# Mutating a minibinder against a DUF1735 domain-containing protein

The binder covered a surface made mostly of loops, with a tyrosine and an arginine contributed by β-strand structure. This patch offered backbone groups for hydrogen bonding and a mixture of polar and nonpolar side chains. It belonged to a DUF1735 domain-containing protein from Xanthomonadaceae, and the sequence used may represent a single domain.

Target sequence: MFLDAKNEFSTAQTIATANSTNVIDLTPLKAAARDVGVGQPVYLVLTTPTAMAGSSPTLTVALQTDDNAAFSSAATLFTSAALTPADFAKGPIVIPLPSGAEKYLRLSYTAGGTVSAGTVTAGLSLDAQRWKAYPRNYVA

Starting binder, 64 residues: SSFVAENVENFRAFIRMREQNGEPVTLDDMEEFDRDAVKDNGGLGADELYRRLLAVWRAYEASQ

Predicted structure:
């Protein structure tokens, strides 16, 4: 099962302390995952199409979920480390989705240090091998 | 308020999600969103939130 563009939280979103521009309705993805079988992992994939610049710039990413679109009682499923330009330079950052996701998902970004440039693209994927393989194969 | 501004932004994100999925946003959807936002917050600005959500929804409806 491959996810399409409607499973993106952010498409080259300017890095700042903010929520992702898009919310994802997980209902269709949960149905698809059950059709493939028990334990089909879903991955969060993060890239920076424009690298972060500034004074010690970092991006911390939290995955939030709620059963209503207002995110009025959001639960945080995980929070990343403070990710650096060097972390992103190694290729896409791929994080398995933990259990406990409800109907809606969003990302909450926290910018650390001073961030004067940088964008983030973030989305869901069922095929983390594809993402990890591409940057290595084309660097040389 | 940040309560009103955050919920208006969340409602715009909800509309974008529905449009990307090819699904309409009805007046009933807007009113459910409003009820969810105020029920879990109990917060000041509930009347302002409703007016802002309705304005956003009417702009969306006009663009369809």
């Amino acid at each position: 099962m491959f996810l399409d563009a409607k499973n993106e939280f952010s498409t080259a979103q300017t890095i700042a302390t903010a929520n992702s521009t898009n919310v994802i309705d997980l209902t269709p993805l949960k149905a698809a995952a059950r059709d493939v079988g028990v334990g089909q992992p879903v991955y969060l994939v993060l890239t920076t199409p424009t690298a972060m610049a500034g004074s010690s710039p970092t991006l911390t990413v939290a995955l939030q979920t709620d059963d209503n679109a207002a995110f009025s009682s959001a639960a945080t499923l995980f929070t990343s480390a403070a990710l650096t330009p060097a972390d992103f330079a190694k290729g896409p950052i791929v994080i398995p989705l933990p259990s406990g996701a409800e109907k809606y998902l969003r990302l909450s970004y926290t910018a650390g240090g001073t961030v004067s440039a940088g964008t983030v693209t973030a989305g869901l994927s069922l095929d983390a091998q594809r993402w990890k393989a591409y940057p290595r194969n084309y660097v040389a | 308020s940040s309560f009103v501004a955050e919920n208006v932004e969340n409602f715009r994100a909800f509309i974008r999600m529905r449009e990307q999925n090819g699904e309409p946003v009805t007046l009933d959807d807007m009113e459910e969103f409003d009820r969810d936002a105020v029920k879990d917050n109990g917060g000041l600005g509930a009347d302002e939130l409703y007016r802002r959500l309705l304005a956003v929804w009417r702009a969306y409806e006009a663009s369809q």

On the binder's first helix, M17 lay against target V23, I24, D25 and Y104, and F14 against target A69. Binder N10 hydrogen-bonded to target R106 and the A70 backbone, and binder R16 to the backbone of target T21. From the second helix, F33, D36 and D40 met the target loop running from N68 to S72.

All structures and outcomes here came from computational prediction, and none was measured at the bench.

## Variant 1: M17->I

Isoleucine replaced the binder's helix 1 methionine, which had rested on target V23, I24, D25 and Y104. The mutation was predicted to be very harmful. No reliable binding pose emerged. Isoleucine is also hydrophobic, but its shorter, branched shape probably could not match methionine's reach.

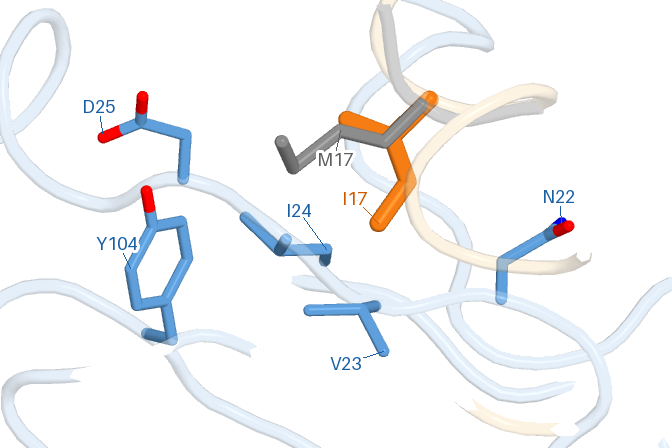
M17->I overlaid on the earlier pose near target V23, I24, D25 and Y104, with the old side chain gray, the new one orange and target residues blue. Here and below, any dashes link polar atoms that lie close in one sampled model; the text counts only contacts that most of the models share.

## Variant 2: F33->W and D40->Y

On binder helix 2, F33 had packed against target A69 and A70, while D40 had hydrogen-bonded to target S72. With tryptophan and tyrosine in their places, the variant ranked far lower. Its placement was uncertain. The added bulk may have crowded the target loop, though neither mutation was tested alone.

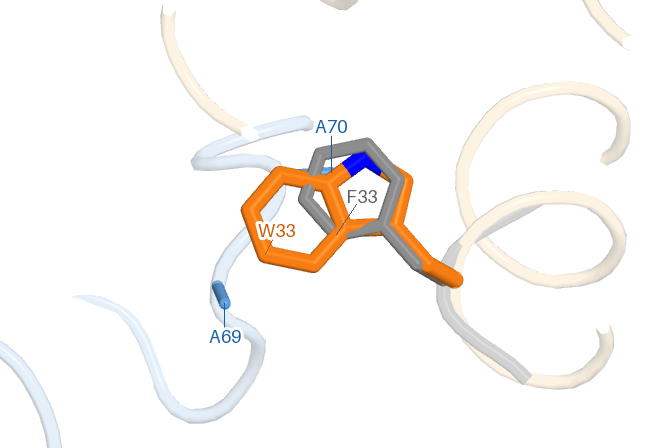
F33->W overlaid on the earlier pose beside target A69 and A70.

## Variant 3: M17->N and F33->L

Binder M17, on the target patch around V23, became asparagine, and binder F33, on target A69 and A70, became leucine. Together they were predicted to weaken binding greatly. The complex could not be modelled with confidence, plausibly because both mutations removed nonpolar surface.

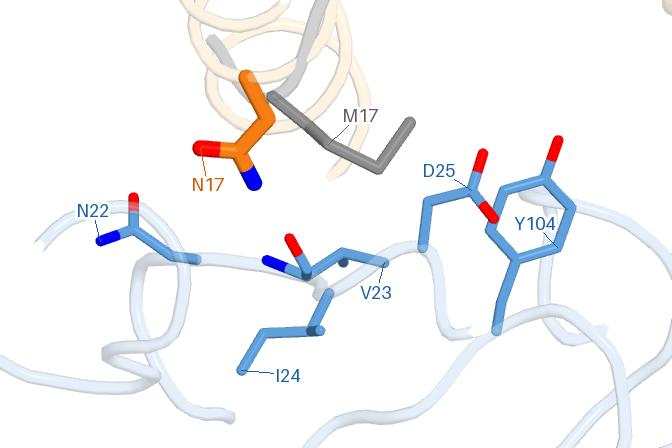
M17->N superimposed on the earlier pose near target V23, I24, D25 and Y104.

## Variant 4: A37->G and D40->L

In binder helix 2, glycine replaced A37, which had grazed target A70 and S72, and leucine replaced D40, the partner of target S72. This pair was predicted to be severely damaging, and it gave no dependable pose. Glycine can loosen a helix and leucine's side chain cannot hydrogen-bond, so either could have contributed.

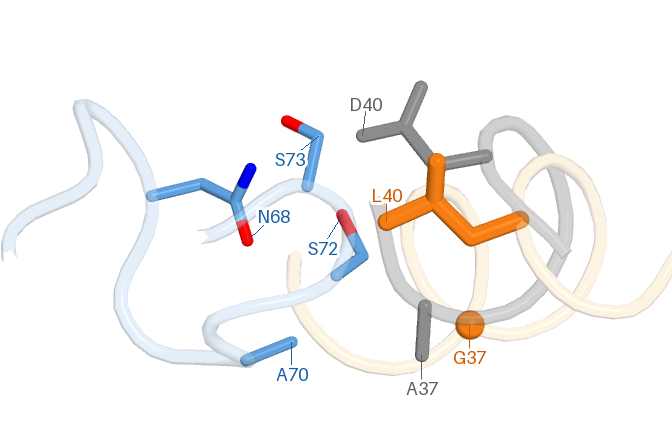
A37->G and D40->L on the earlier pose, with target N68, A70, S72 and S73.

## Variant 5: M17->A

Alanine cut binder M17, the contact for target V23, I24, D25 and Y104, down to a methyl group. The design ranked far below the start. No convincing pose remained, which again suggested that this patch needed a long nonpolar side chain.

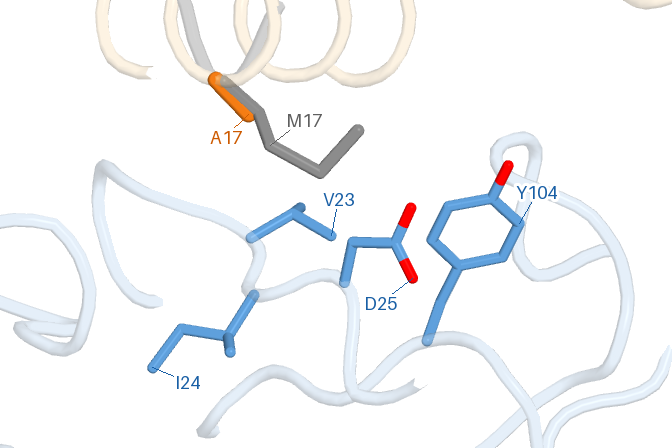
M17->A laid over the earlier pose at target V23, I24, D25 and Y104.

## Variant 6: N21->Q

Binder N21, late in helix 1, had only brushed target K6 and D25. Lengthening it to glutamine was predicted to be harmful. The pose became uncertain, a result that such light contacts did not readily explain.

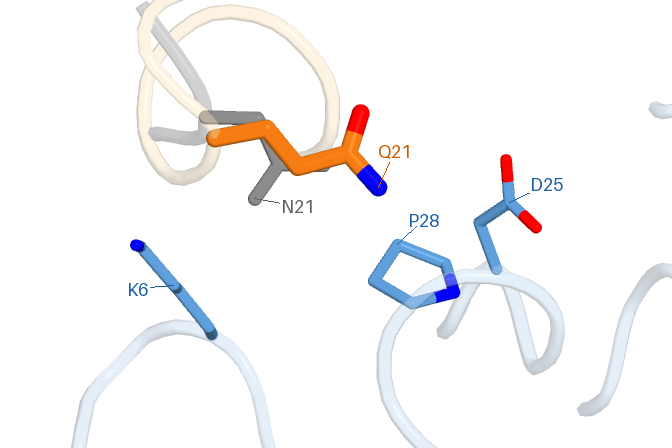
N21->Q near target K6, D25 and P28.

## Variant 7: A37->E and D40->A

These mutations moved an acidic group along binder helix 2, from position 40, bonded to target S72, to position 37, which had skimmed target A70 and S72. Binding was predicted to weaken sharply. The binder found no clear placement. Glutamate may have been too large beside the loop, or the lost hydrogen bond may have mattered.

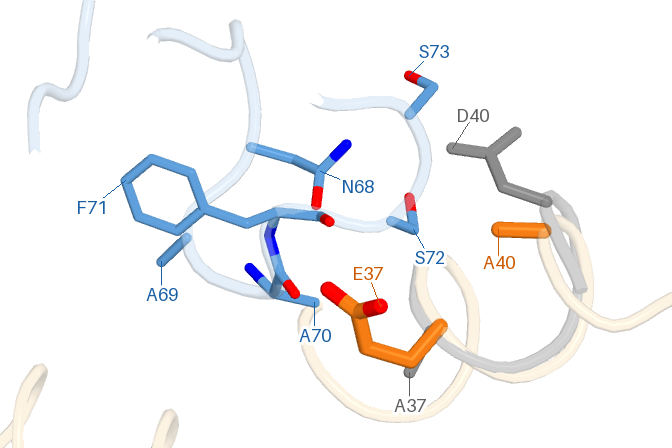
A37->E and D40->A overlaid on the earlier pose along target N68 to S73.

## Variant 8: N7->Q

Binder N7 in helix 1, in marginal contact with target A70, became glutamine. The mutation was predicted to be helpful, and this became the best design so far. Q7 packed against target A70 and hydrogen-bonded to its backbone. The extra methylene probably brought the amide within reach.

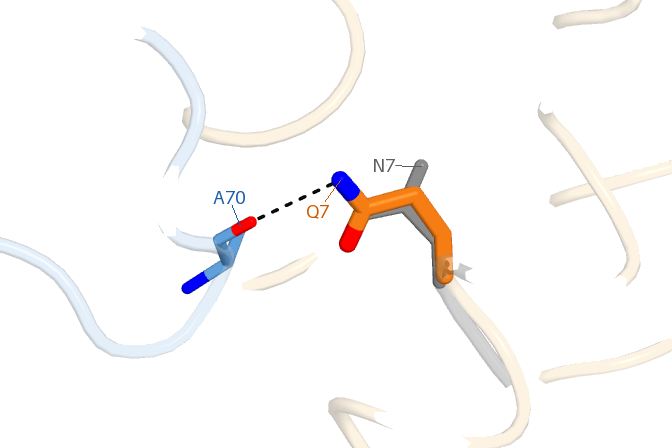
N7->Q beside target A70.

## Variant 9: A13->V

With Q7 carried forward, valine replaced binder A13, a helix 1 residue lightly touching target T21 and V23. The variant ranked far lower than the best design so far and lacked a trustworthy pose. Valine may have crowded a close approach, and it also suits helices less well than alanine.

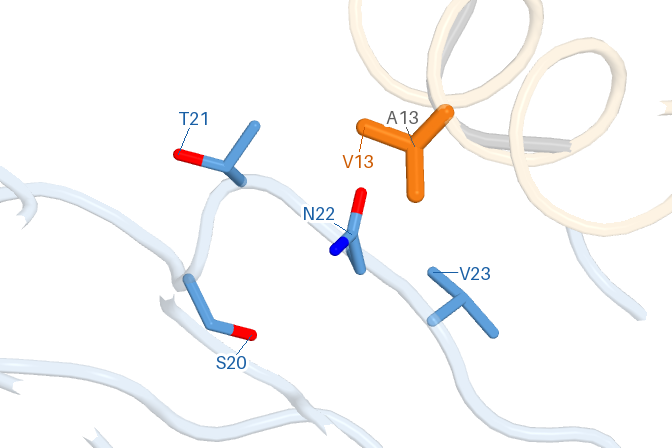
A13->V superimposed on the earlier pose near target S20 to V23.

## Variant 10: N10->Q and D40->M

Binder N10 had bridged target R106 and the A70 backbone, while binder D40 only grazed target S72 and S73 in the best design so far. Changing them to glutamine and methionine was predicted to be highly damaging. No well-defined complex resulted. A longer amide might have misaligned both hydrogen bonds, but its effect could not be separated from that of D40->M.

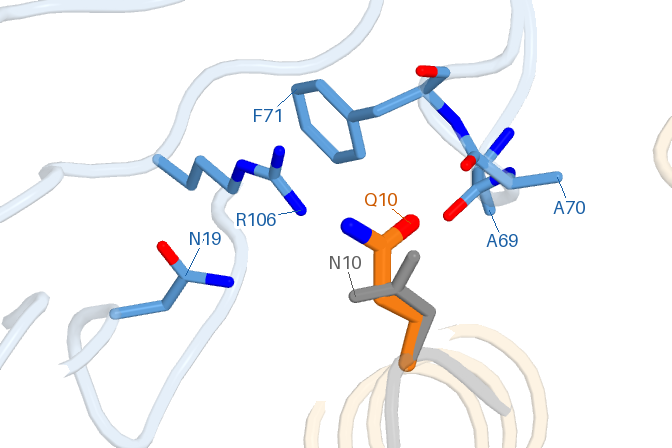
N10->Q on the earlier pose, with target N19, A70 and R106.

## Variant 11: L44->K and R51->E

Lysine replaced L44 in a binder loop, and glutamate replaced R51 in helix 3. Neither old residue had touched the target consistently. The pair was predicted to be advantageous, and both mutations were kept. The new residues made no steady contacts either, so the interface did not explain the gain. An effect on the binder's own fold or surface charge was possible.

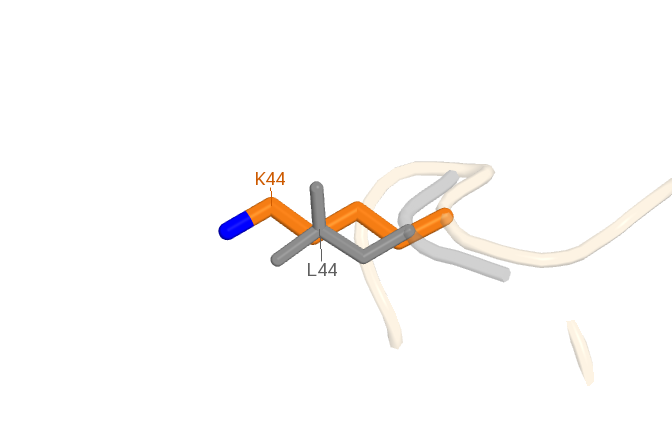
L44->K, with no target residue near enough to draw.

## Variant 12: Q20->D and D36->N

Binder Q20 in helix 1 had rested on target A5, and binder D36 in helix 2 had touched target N68 and made a backbone hydrogen bond to target S72. With aspartate at 20 and asparagine at 36, the design ranked much lower.

N36 preserved both contacts, whereas D20 shifted to target K6. Binder Q7 and R16 also lost their packing on target A70 and T21, respectively. Helix 1 may have been unsettled, although neither mutation was isolated.

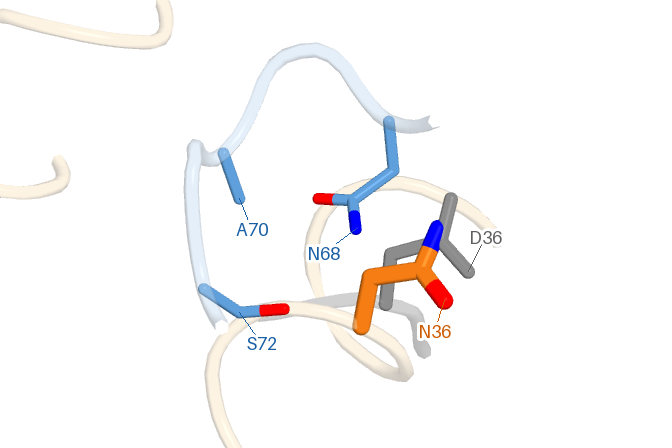
D36->N near target N68, A70 and S72.

## Variant 13: Q7->V

Valine took the place of binder Q7, which had packed against target A70 and bonded to its backbone. This was predicted to weaken binding substantially. The pose was no longer reliable, probably because valine had neither the reach nor the amide of glutamine.

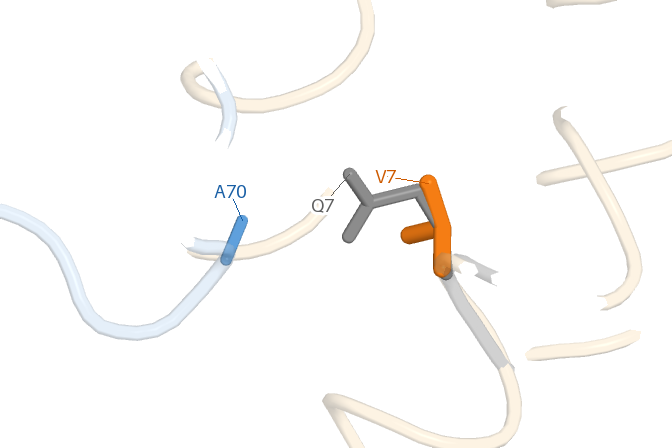
Q7->V beside target A70.

## Variant 14: Q7->H and N10->H

Binder Q7 and N10 had both hydrogen-bonded to the target A70 backbone, and N10 also to target R106. Two histidines here were predicted to be very harmful. The binder could not be placed with confidence. Histidine can form hydrogen bonds, but its ring may have had the wrong geometry at one or both positions.

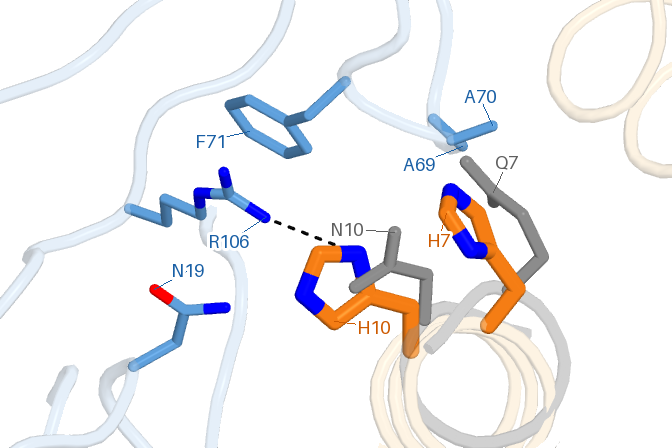
Q7->H and N10->H near target N19, A70 and R106.

## Variant 15: E6->D and N21->A

Two binder helix 1 residues were shortened: E6, which had skimmed target R106, and N21, which had brushed target K6 and D25. The variant ranked lower. Neither D6 nor A21 kept a steady contact, so one or both of these marginal interactions may have been useful.

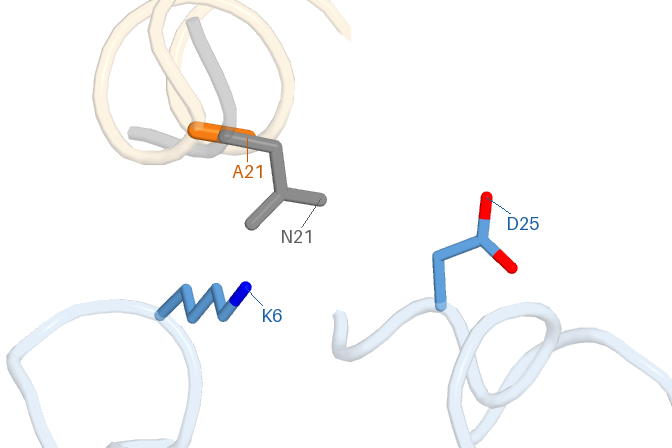
N21->A near target K6 and D25.

## Variant 16: Q20->R and D34->H

Arginine replaced binder Q20, which had lain against target A5, and histidine replaced binder D34, a helix 2 residue without a consistent target contact. The mutations were predicted to strengthen binding, and both joined the best design so far.

R20 hydrogen-bonded to the backbone of target A5 and E8 and packed against target N22, while binder N21 settled onto target K6. H34 made no steady contact. Arginine's reach and multiple hydrogen-bond donors suit exposed loop carbonyls, making it a plausible contributor, but it was not tested separately.

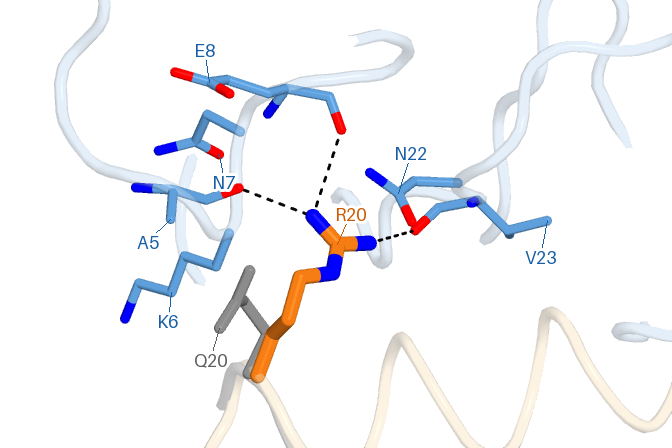
Q20->R among target A5, K6, E8 and N22.

## Variant 17: R20->F

Binder R20, with its contacts to target A5, E8 and N22, became phenylalanine. The mutation was predicted to be strongly damaging. F20 lay against target K6 instead, and binder R16 gained a hydrogen bond to target N22. These apparently did not make up for the backbone hydrogen bonds that a phenyl ring could not form.

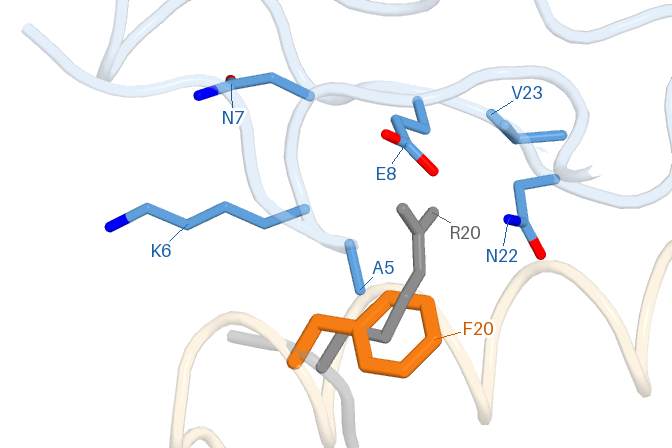
R20->F among target A5, K6, E8 and N22.

## The final design

Variant 16 was the best overall and ranked far higher than the start, with a confidently predicted interface. It carried N7->Q, Q20->R, D34->H, L44->K and R51->E.

Final sequence: SSFVAEQVENFRAFIRMRERNGEPVTLDDMEEFHRDAVKDNGGKGADELYERLLAVWRAYEASQ

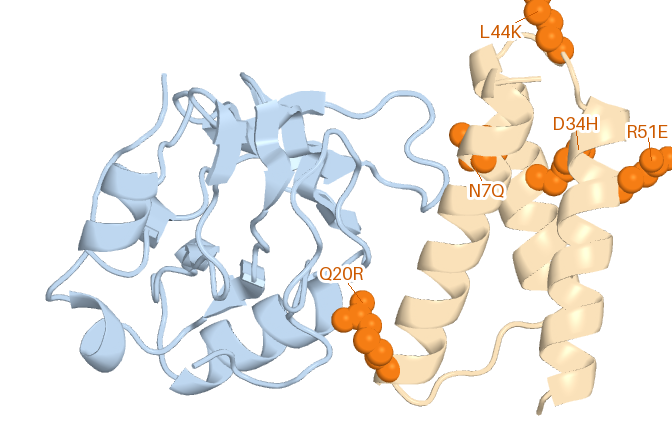
The whole final complex, with the target pale blue, the binder pale orange and side chains that differ from the start as orange spheres.

## What this target wants from a binder

The predictions favored polar side chains long enough to reach the target's loop backbone. Binder Q7 and N10 served target A70, with N10 also engaging target R106. Binder R16 reached target T21, and binder R20 reached target A5 and E8.

For packing, they favored a long, flexible methionine at binder position 17, against target V23, I24, D25 and Y104. The binder's F14 and F33 rings covered target A69, with F33 extending to target A70, while binder D36 and D40 held the same loop around target S72. Support for these four and for R16 was less direct, since F14 and R16 were never mutated and the others changed only in pairs.

On the binder, the predictions disfavored shorter side chains at 17, valine at 7 or 13, phenylalanine at 20 and glutamine at 21. Every pair that altered N10, F33, D36, A37 or D40 also ranked far lower, so the results favored preserving those residues while giving positions 7 and 20 long hydrogen-bond donors.